# A minibinder for the DUF2241 domain-containing protein

The target is the DUF2241 domain-containing protein from Pleosporineae.

Target sequence: MDLIDDSDVMPEPEVLSLPQQLATLKPVLASSTFIFATFPPNAPVPPSLPVQMLFREAEGMTLVTTRNAADAEGIDYWQVVRLITLEHTKMQSMDFMAFVTNRLLKDVKIDVNFVSGYHHDYCFVGTGYEEQVMRCLQDIANEAQEGE

Starting binder sequence: SERAVKRAFIDLKEELMAKYKDDEEKLKKIEAEAKEVKRLWNELKEDGTGTIEALKSLVEQFAEAILSN

Here is the predicted structure of the unmutated complex.
């Protein structure tokens, strides 16, 4: 009999199927309201602005900050959004994003700004849709937990 | 001021979204018309014809497009 000691075997990486991943989904709606602003490429960002997201583009910097901070600093904006954190067991696959965004297009009929962070995924949702999107996300999680 | 008119527009859009929260076709129209306000305003500004009165007119047209039958 081979007496190879199995205690030397590294645990298998956690690999979840899409339904298993969806079952871990816990959407969390942030209390703050956010805005999207743009700054010229070398313009200073007021140090008092909380930076939720900064993305550098050829035309300038896209900045997401709270509506209250933007108003206090006199920042110009058009878009007002809510932030939903998609807490789930992240996998190295686009299947989760594809399923969630397709379901939101089907059931709520809106586009969202989907951001894949280091720890979680996120959605920025136009104000007025946050309750419908939260309901849709919770339905996804509940269905996944019930089916299998 | 321009910022004040934009704020009034944003507040109006939010009010309409709340009023029609259960009407998917109306919500889609509100979003499309709001995008059109931004697009037209940017054109007016690039052309040097972006006055506060022009922006107010765009906001009024937005309201009429949503509230009319």
């Amino acid at each position: 009999m081979d007496l190879i000691d199995d205690s030397d075997v590294m645990p298998e990486p956690e690999v979840l199927s899409l339904p298993q991943q969806l079952a871990t989904l816990k959407p969390v709606l942030a209390s703050s309201t956010f805005i999207f602003a743009t700054f010229p490429p070398n313009a200073p960002v007021p140090p008092s602005l909380p930076v939720q997201m900064l993305f550098r583009e050829a035309e300038g910097m896209t900045l997401v900050t709270t509506r209250n901070a933007a108003d206090a600093e006199g920042i110009d904006y058009w878009q007002v959004v809510r932030l939903i954190t998609l807490e789930h067991t992240k996998m190295q696959s686009m299947d989760f994003m594809a399923f969630v965004t397709n379901r939101l297009l089907k059931d709520v009929k809106i586009d969202v700004n989907f951001v894949s962070g280091y720890h979680h995924d996120y959605c920025f949702v136009g104000t007025g849709y946050e309750e419908q999107v939260m309901r849709c996300l919770q339905d996804i999680a509940n269905e996944a937990q019930e089916g299998e | 001021s321009e910022r004040a008119v934009k704020r009034a527009f944003i507040d109006l859009k939010e009010e309409l979204m709340a009023k029609y929260k259960d009407d998917e076709e109306k919500l889609k129209k509100i979003e499309a018309e709001a995008k059109e306000v931004k697009r037209l305003w940017n054109e007016l500004k690039e052309d040097g014809t972006g006055t506060i009165e022009a922006l107010k007119s765009l906001v009024e047209q937005f309201a009429e497009a949503i509230l009319s039958n």

All structures and outcomes described here are computed predictions, not experimental measurements.

## The two helices at the interface

The first mutant takes phenylalanine 9 to leucine and glutamate 14 to lysine, both in the binder's first helix, and predicted binding deteriorates. Phe9 originally packs against the target's Trp78, while Glu14 forms a salt bridge with the target's Arg67. The mutant cannot be placed reliably, so its contacts are unknown, but a lysine facing arginine would plausibly trade attraction for repulsion. The starting sequence remains the working design.

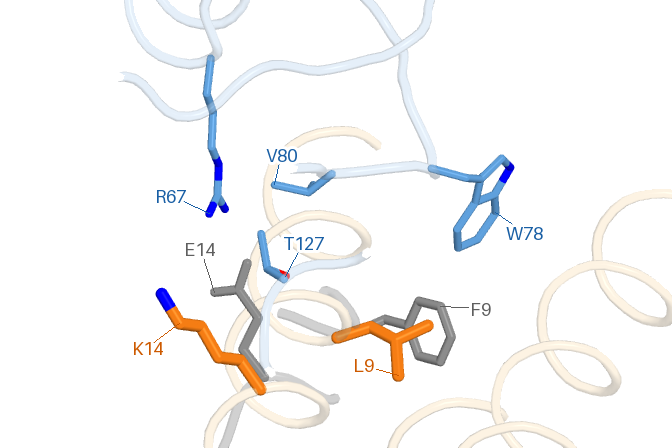
Phenylalanine 9 to leucine and glutamate 14 to lysine, with old side chains gray, new ones orange and target Arg67, Trp78, Val80 and Thr127 blue. Here and below, any dashes link polar atoms that lie close in one sampled model; the text goes by what most predictions agree on, which may be fewer bonds.

Following leucine 27 to lysine and lysine 28 to histidine, in the second helix, the modelled complex is more stable. The old residues only graze the target around Tyr129. Lys27 now lies against that tyrosine and hydrogen bonds to target Gln132 and the Gly128 backbone. His28 packs against target Lys109 and Tyr129, hydrogen bonding to the tyrosine and the Val108 backbone. Side chains that both pack and bond seem to suit this patch, and the pair enters the working design.

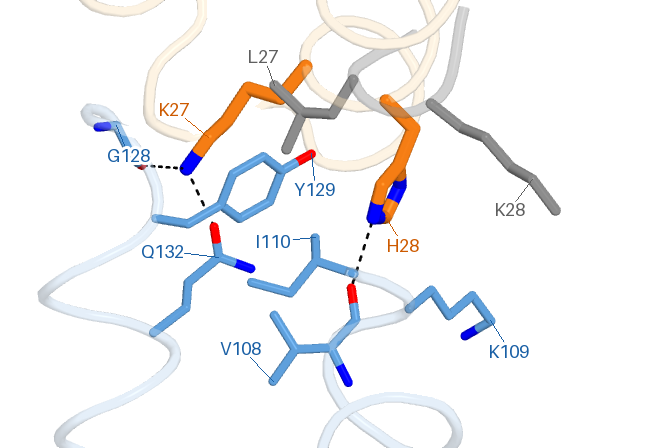
Leucine 27 to lysine and lysine 28 to histidine, beside target Val108, Lys109, Gly128, Tyr129 and Gln132.

Isoleucine 10 to glycine in the first helix, with glutamate 31 to arginine in the second, is a large predicted setback. Arg31 exchanges packing on target Tyr129 for contacts with Ile110 and Asp111, including a salt bridge. Glycine, however, gives up the isoleucine's packing on target Tyr77 and Trp78 and is a poor helix former, which probably outweighs that gain.

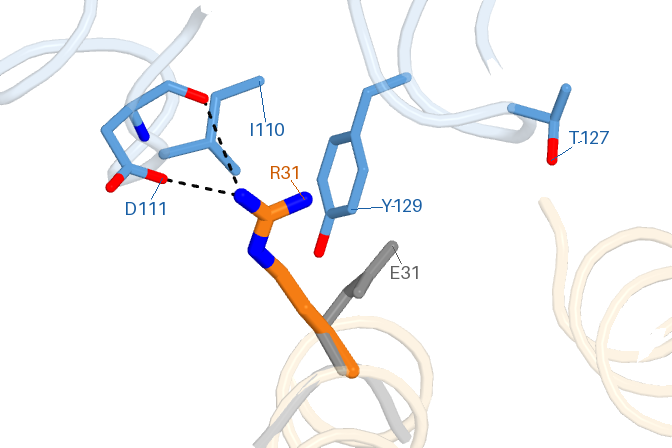
Glutamate 31 to arginine, with target Ile110, Asp111, Thr127 and Tyr129.

The mutant combining isoleucine 10 to phenylalanine with glutamate 24 to asparagine, in the second helix, is predicted to associate less readily. Phe10 keeps the packing on target Tyr77 and Trp78 and also reaches Val80. Asn24 hydrogen bonds to target Gln132, where the glutamate has no persistent partner. These apparent gains leave the result unexplained.

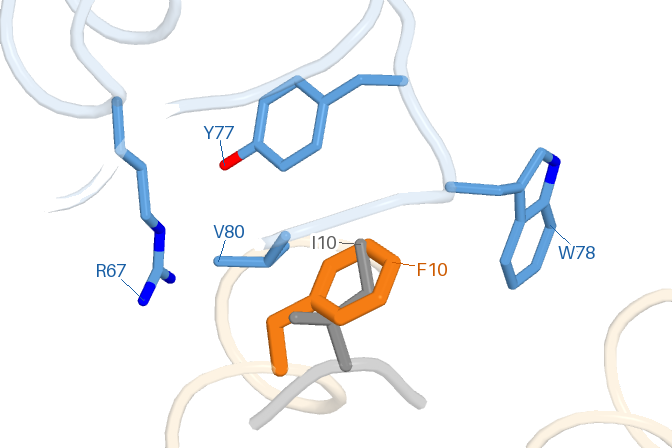
Isoleucine 10 to phenylalanine, among target Arg67, Tyr77, Trp78 and Val80.

## The second helix along Tyr129 and Trp78

With glutamate 24 to arginine, histidine 28 to serine and lysine 38 to tyrosine, computed binding weakens. Arg24 finds the backbone of target Asp107, and Tyr38 rests on target Trp78 as the lysine does. The short serine loses the histidine's contacts with target Val108 and Lys109 and scarcely reaches Tyr129, making it the likeliest cause.

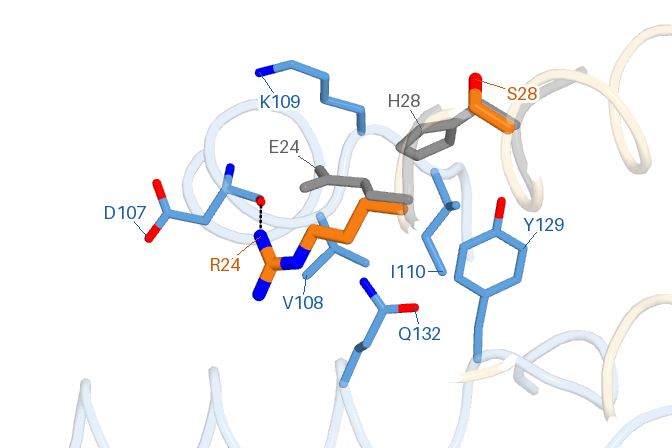
Histidine 28 to serine and glutamate 24 to arginine, near target Asp107, Val108, Lys109 and Tyr129.

After lysine 27 to glutamate and valine 37 to isoleucine, the predicted complex is less stable. Glu27 still bonds to target Gln132 and, through a backbone hydrogen bond, to Tyr129, but loses the packing on that ring and the bond to Gly128. A carboxylate cannot donate to a backbone carbonyl as lysine can, which may matter here. Ile37 also loses the valine's contact with target Trp78.

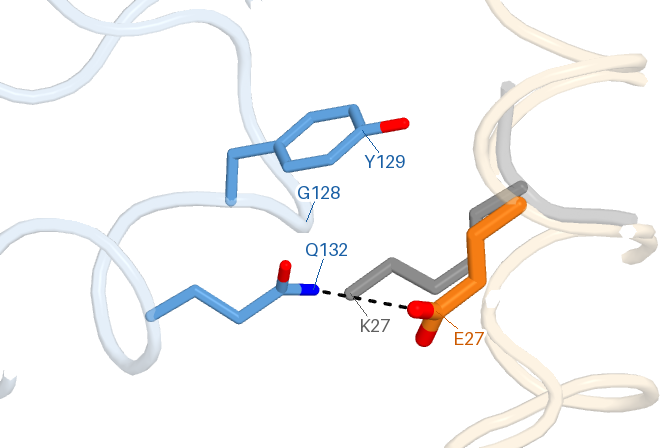
Lysine 27 to glutamate, facing target Gly128, Tyr129 and Gln132.

## The target loop from Gly74 to Trp78

Introduced together, arginine 3 to lysine in the first helix and lysine 45 to isoleucine in the second improve predicted binding. Arg3 simply rests against target Gly74, whereas Lys3 hydrogen bonds to its backbone. Position 45 makes no lasting target contact either way. The new bond may help, although the two replacements cannot be separated and some packing on target Trp78 is lost. Both join the working design.

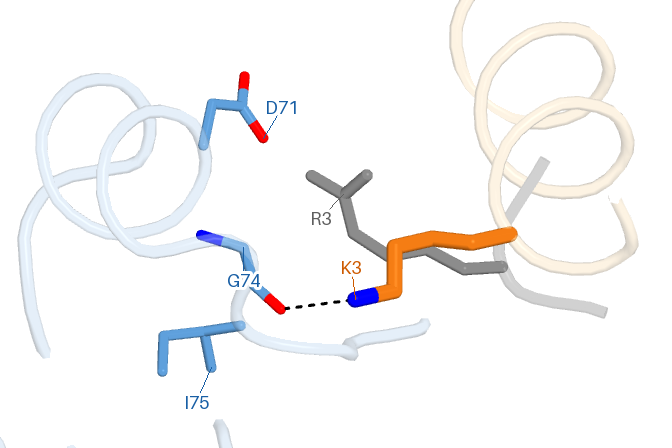
Arginine 3 to lysine, near target Asp71, Gly74 and Ile75.

A mutant carrying lysine 6 to aspartate in the first helix, plus glutamate 24 to tryptophan and asparagine 42 to arginine in the second, is expected to bind far less readily. No dependable pose emerges. In the working design Lys6 pairs with target Asp76 and packs on Trp78, so aspartate would probably bring like charges together. Glu24 and Asn42 only brush target Gln132 and Trp78, respectively, but their bulkier replacements could also interfere.

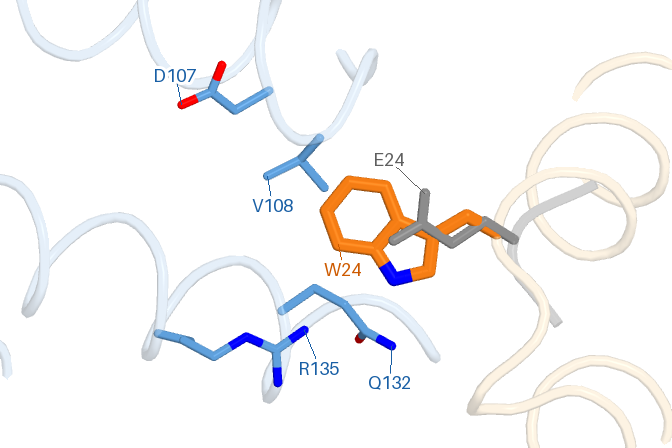
Glutamate 24 to tryptophan, with target Asp107, Val108, Gln132 and Arg135.

## Binder position 27 and the target's Gly128

Taking lysine 27 to valine and lysine 38 to valine makes predicted binding deteriorate sharply. The valines still pack on target Tyr129 and Trp78, respectively, but Val27 cannot reproduce the lysine's hydrogen bonds to Gly128 and Gln132. The binder's Met17 also comes off Tyr129. Lost polar contacts and valine's weak preference for helices may both contribute.

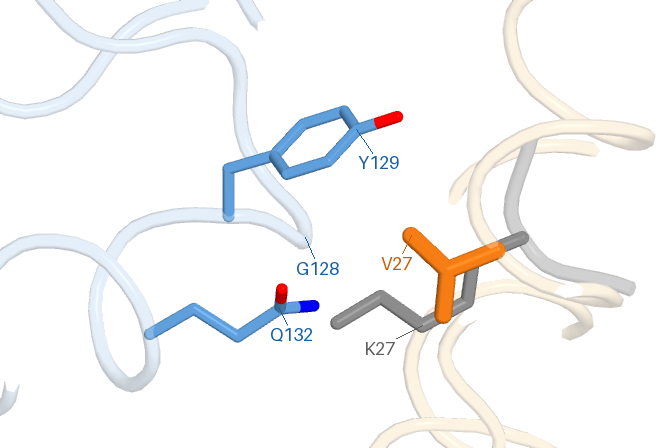
Lysine 27 to valine, beside target Gly128, Tyr129 and Gln132.

Following lysine 3 to asparagine and lysine 27 to phenylalanine, the modelled complex is less stable. Asn3 loses the bond to target Gly74 and only skims that loop. Phe27 packs on target Tyr129 without the lysine's hydrogen bonds, and the neighbouring binder His28 loses some contacts too. An aromatic ring apparently supplies only part of what lysine offers.

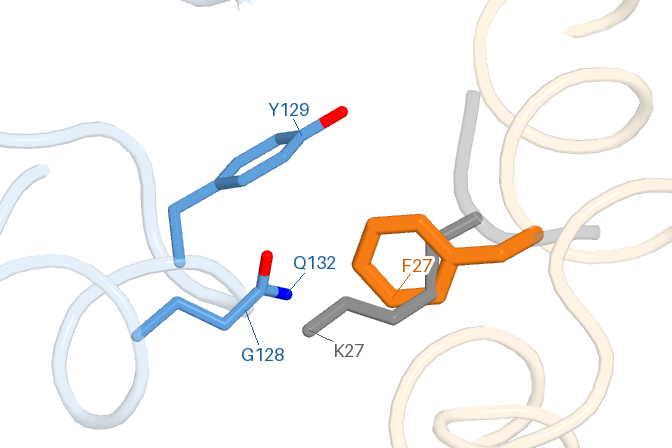
Lysine 27 to phenylalanine, beside target Gly128, Tyr129 and Gln132.

## The binder's basic side chains

Lysine 3 to alanine with arginine 7 to leucine, both in the first helix, is a major setback for predicted binding. Ala3 no longer reaches target Gly74. Arg7 forms a salt bridge with target Asp71 and both packs and hydrogen bonds against Tyr77, whereas leucine makes only glancing contact with Arg67 and Tyr77. The helix seems to lose an important polar anchor.

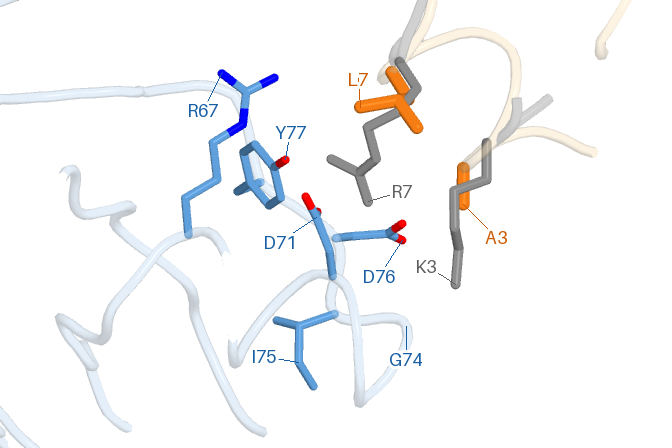
Arginine 7 to leucine and lysine 3 to alanine, opposite target Arg67, Asp71, Gly74 and Tyr77.

The mutant with arginine 7 to tyrosine, glutamate 24 to arginine and asparagine 42 to leucine is also predicted to associate much less readily. Tyr7 keeps the packing on target Tyr77 and bonds to the Ile75 backbone, but has no charge to offer Asp71. Arg24 again reaches the backbone of target Asp107, and Leu42 makes no steady contact. The missing salt bridge is a reasonable suspect.

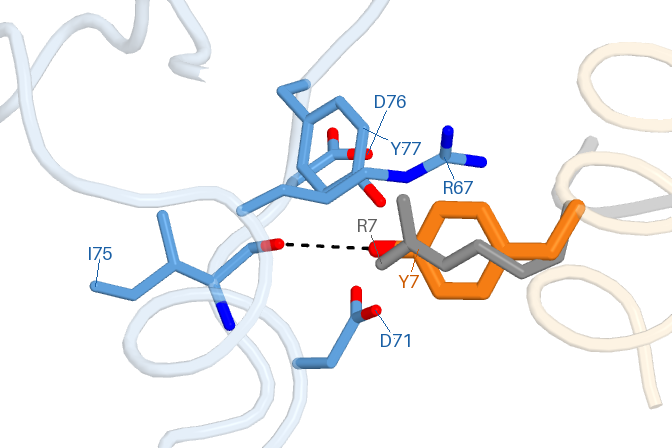
Arginine 7 to tyrosine, with target Asp71, Ile75, Asp76 and Tyr77.

With lysine 27 to arginine and lysine 38 to tyrosine, computed binding falls steeply. Arg27 retains the hydrogen bond to target Gln132 but neither bonds to Gly128 nor packs on Tyr129, suggesting that positive charge is insufficient without lysine's shape. Tyr38 preserves contact with target Trp78, though a cost from that replacement cannot be excluded.

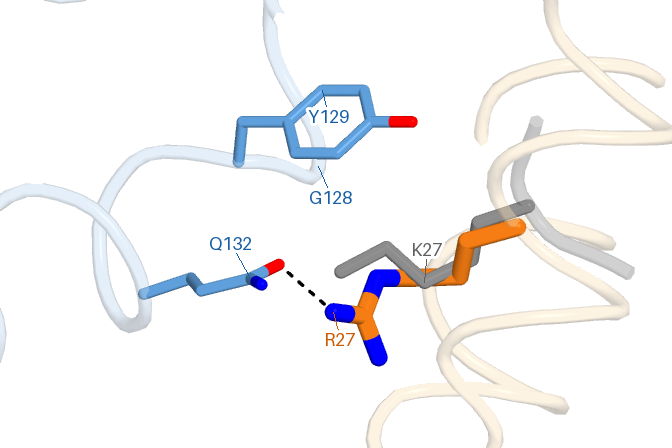
Lysine 27 to arginine, facing target Gly128, Tyr129 and Gln132.

After lysine 3 to glutamine, glutamate 31 to valine and lysine 38 to serine, the predicted complex is about equally stable. Gln3 loses the bond to target Gly74, Val31 has only a slight hold on target Tyr129, and Ser38 still packs on target Trp78. Unless the effects cancel, these positions have some latitude and the Gly74 bond is dispensable. The working design stays unchanged.

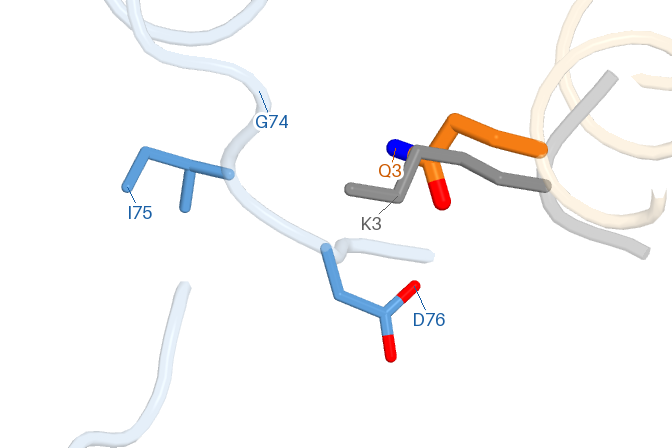
Lysine 3 to glutamine, alongside target Gly74, Ile75 and Asp76.

## Around the target's Arg67 and Val108

Glutamate 14 to aspartate, glutamate 24 to leucine and, in the third helix, isoleucine 52 to aspartate together improve predicted binding. Asp14 preserves the salt bridge to target Arg67 and the hydrogen bond to Thr127, while position 52 has no steady target contact before or after. Where Glu24 only grazes target Gln132, leucine packs against Val108, Tyr129 and Gln132. Covering this partly hydrophobic patch is the most plausible gain, even as the binder's His28 and Glu31 loosen their contacts with Tyr129. All three replacements are carried forward.

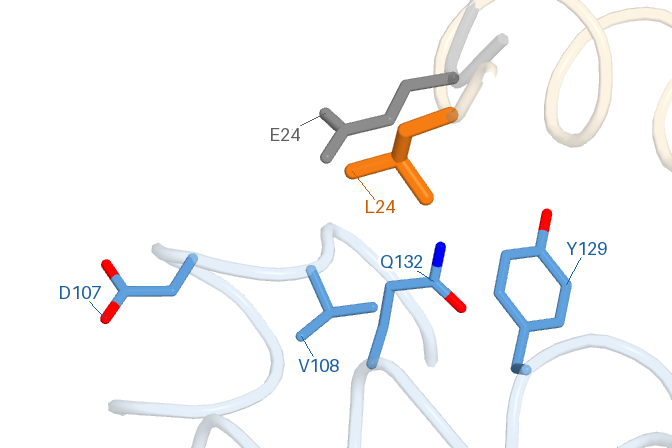
Glutamate 24 to leucine, among target Asp107, Val108, Tyr129 and Gln132.

The mutant with aspartate 11 to tyrosine in the first helix and asparagine 42 to tyrosine in the second is expected to bind about as readily as the working design. Tyr11 trades a salt bridge with target Arg67 for packing against it and a hydrogen bond to Asp71. Tyr42 packs and hydrogen bonds on target Trp78, which the asparagine hardly reaches. Gains and losses may balance, and neither replacement is kept.

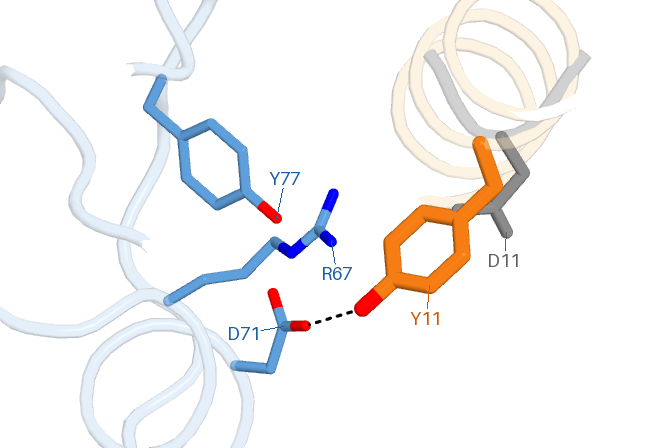
Aspartate 11 to tyrosine, with target Arg67, Asp71 and Tyr77.

Combining arginine 7 to asparagine, lysine 21 to glycine in the loop between the first two helices, and leucine 24 to arginine makes predicted binding much weaker. Asn7 hydrogen bonds to target Arg67 and Tyr77 but forfeits the Asp71 salt bridge. Gly21 loses a backbone hydrogen bond involving target Gln132, and Arg24 abandons the leucine's patch. The binder shifts, and its Asp14 salt bridge to Arg67 breaks as well, so no single cause stands out.

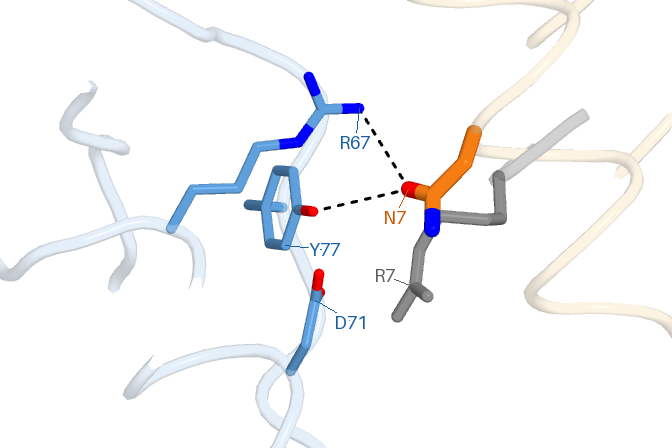
Arginine 7 to asparagine, near target Arg67, Asp71 and Tyr77.

Following phenylalanine 9 to asparagine and leucine 24 to tyrosine, the modelled complex is far less stable. Its pose is too uncertain to read contacts from. Asparagine removes the ring that packs on target Trp78, and tyrosine may be too bulky for the leucine's place among target Val108, Tyr129 and Gln132. Either could be responsible.

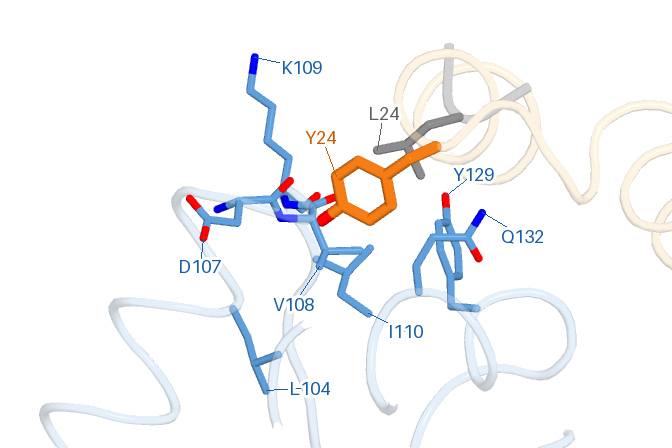
Leucine 24 to tyrosine, with the mutant laid onto the earlier design's pose beside target Val108, Tyr129 and Gln132.

## What the target asks of a binder

The best design overall carries Lys3, Asp14, Leu24, Lys27, His28, Ile45 and Asp52. It is predicted to bind far better than the starting sequence, with a confidently modelled interface.

Final binder sequence: SEKAVKRAFIDLKDELMAKYKDDLEKKHKIEAEAKEVKRLWNELIEDGTGTDEALKSLVEQFAEAILSN

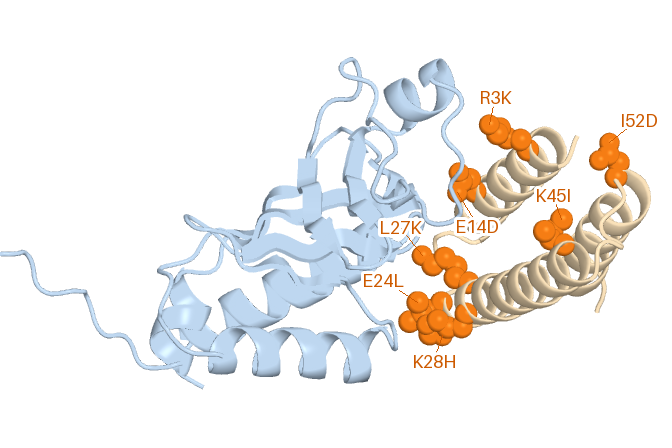
The whole final complex, with the target pale blue, the binder pale orange and side chains that differ from the start as orange spheres.

Along the first helix, the predictions favor complementary charges: binder Lys6 opposite target Asp76, Arg7 opposite Asp71, and an acid at position 14 opposite Arg67. They also favor covering the target's Trp78 with hydrophobic side chains, supplied by binder Phe9, Ile10 and Trp41.

Around the target's Tyr129, they favor leucine at binder position 24, lysine at 27 and histidine at 28, with Met17 packing alongside. Lys27 combines a flexible hydrocarbon stem with a hydrogen-bonding tip, and every mutant that replaces it fares worse, even with arginine. Binder positions 3, 11, 31, 38 and 42 appear to allow some substitution.

Since the replacements always come in groups, the warnings are inferences. The predictions argue against reversing the charge at binder positions 6 or 14, removing Arg7 or Phe9, shrinking Ile10 or His28, and placing arginine or a large aromatic ring at position 24.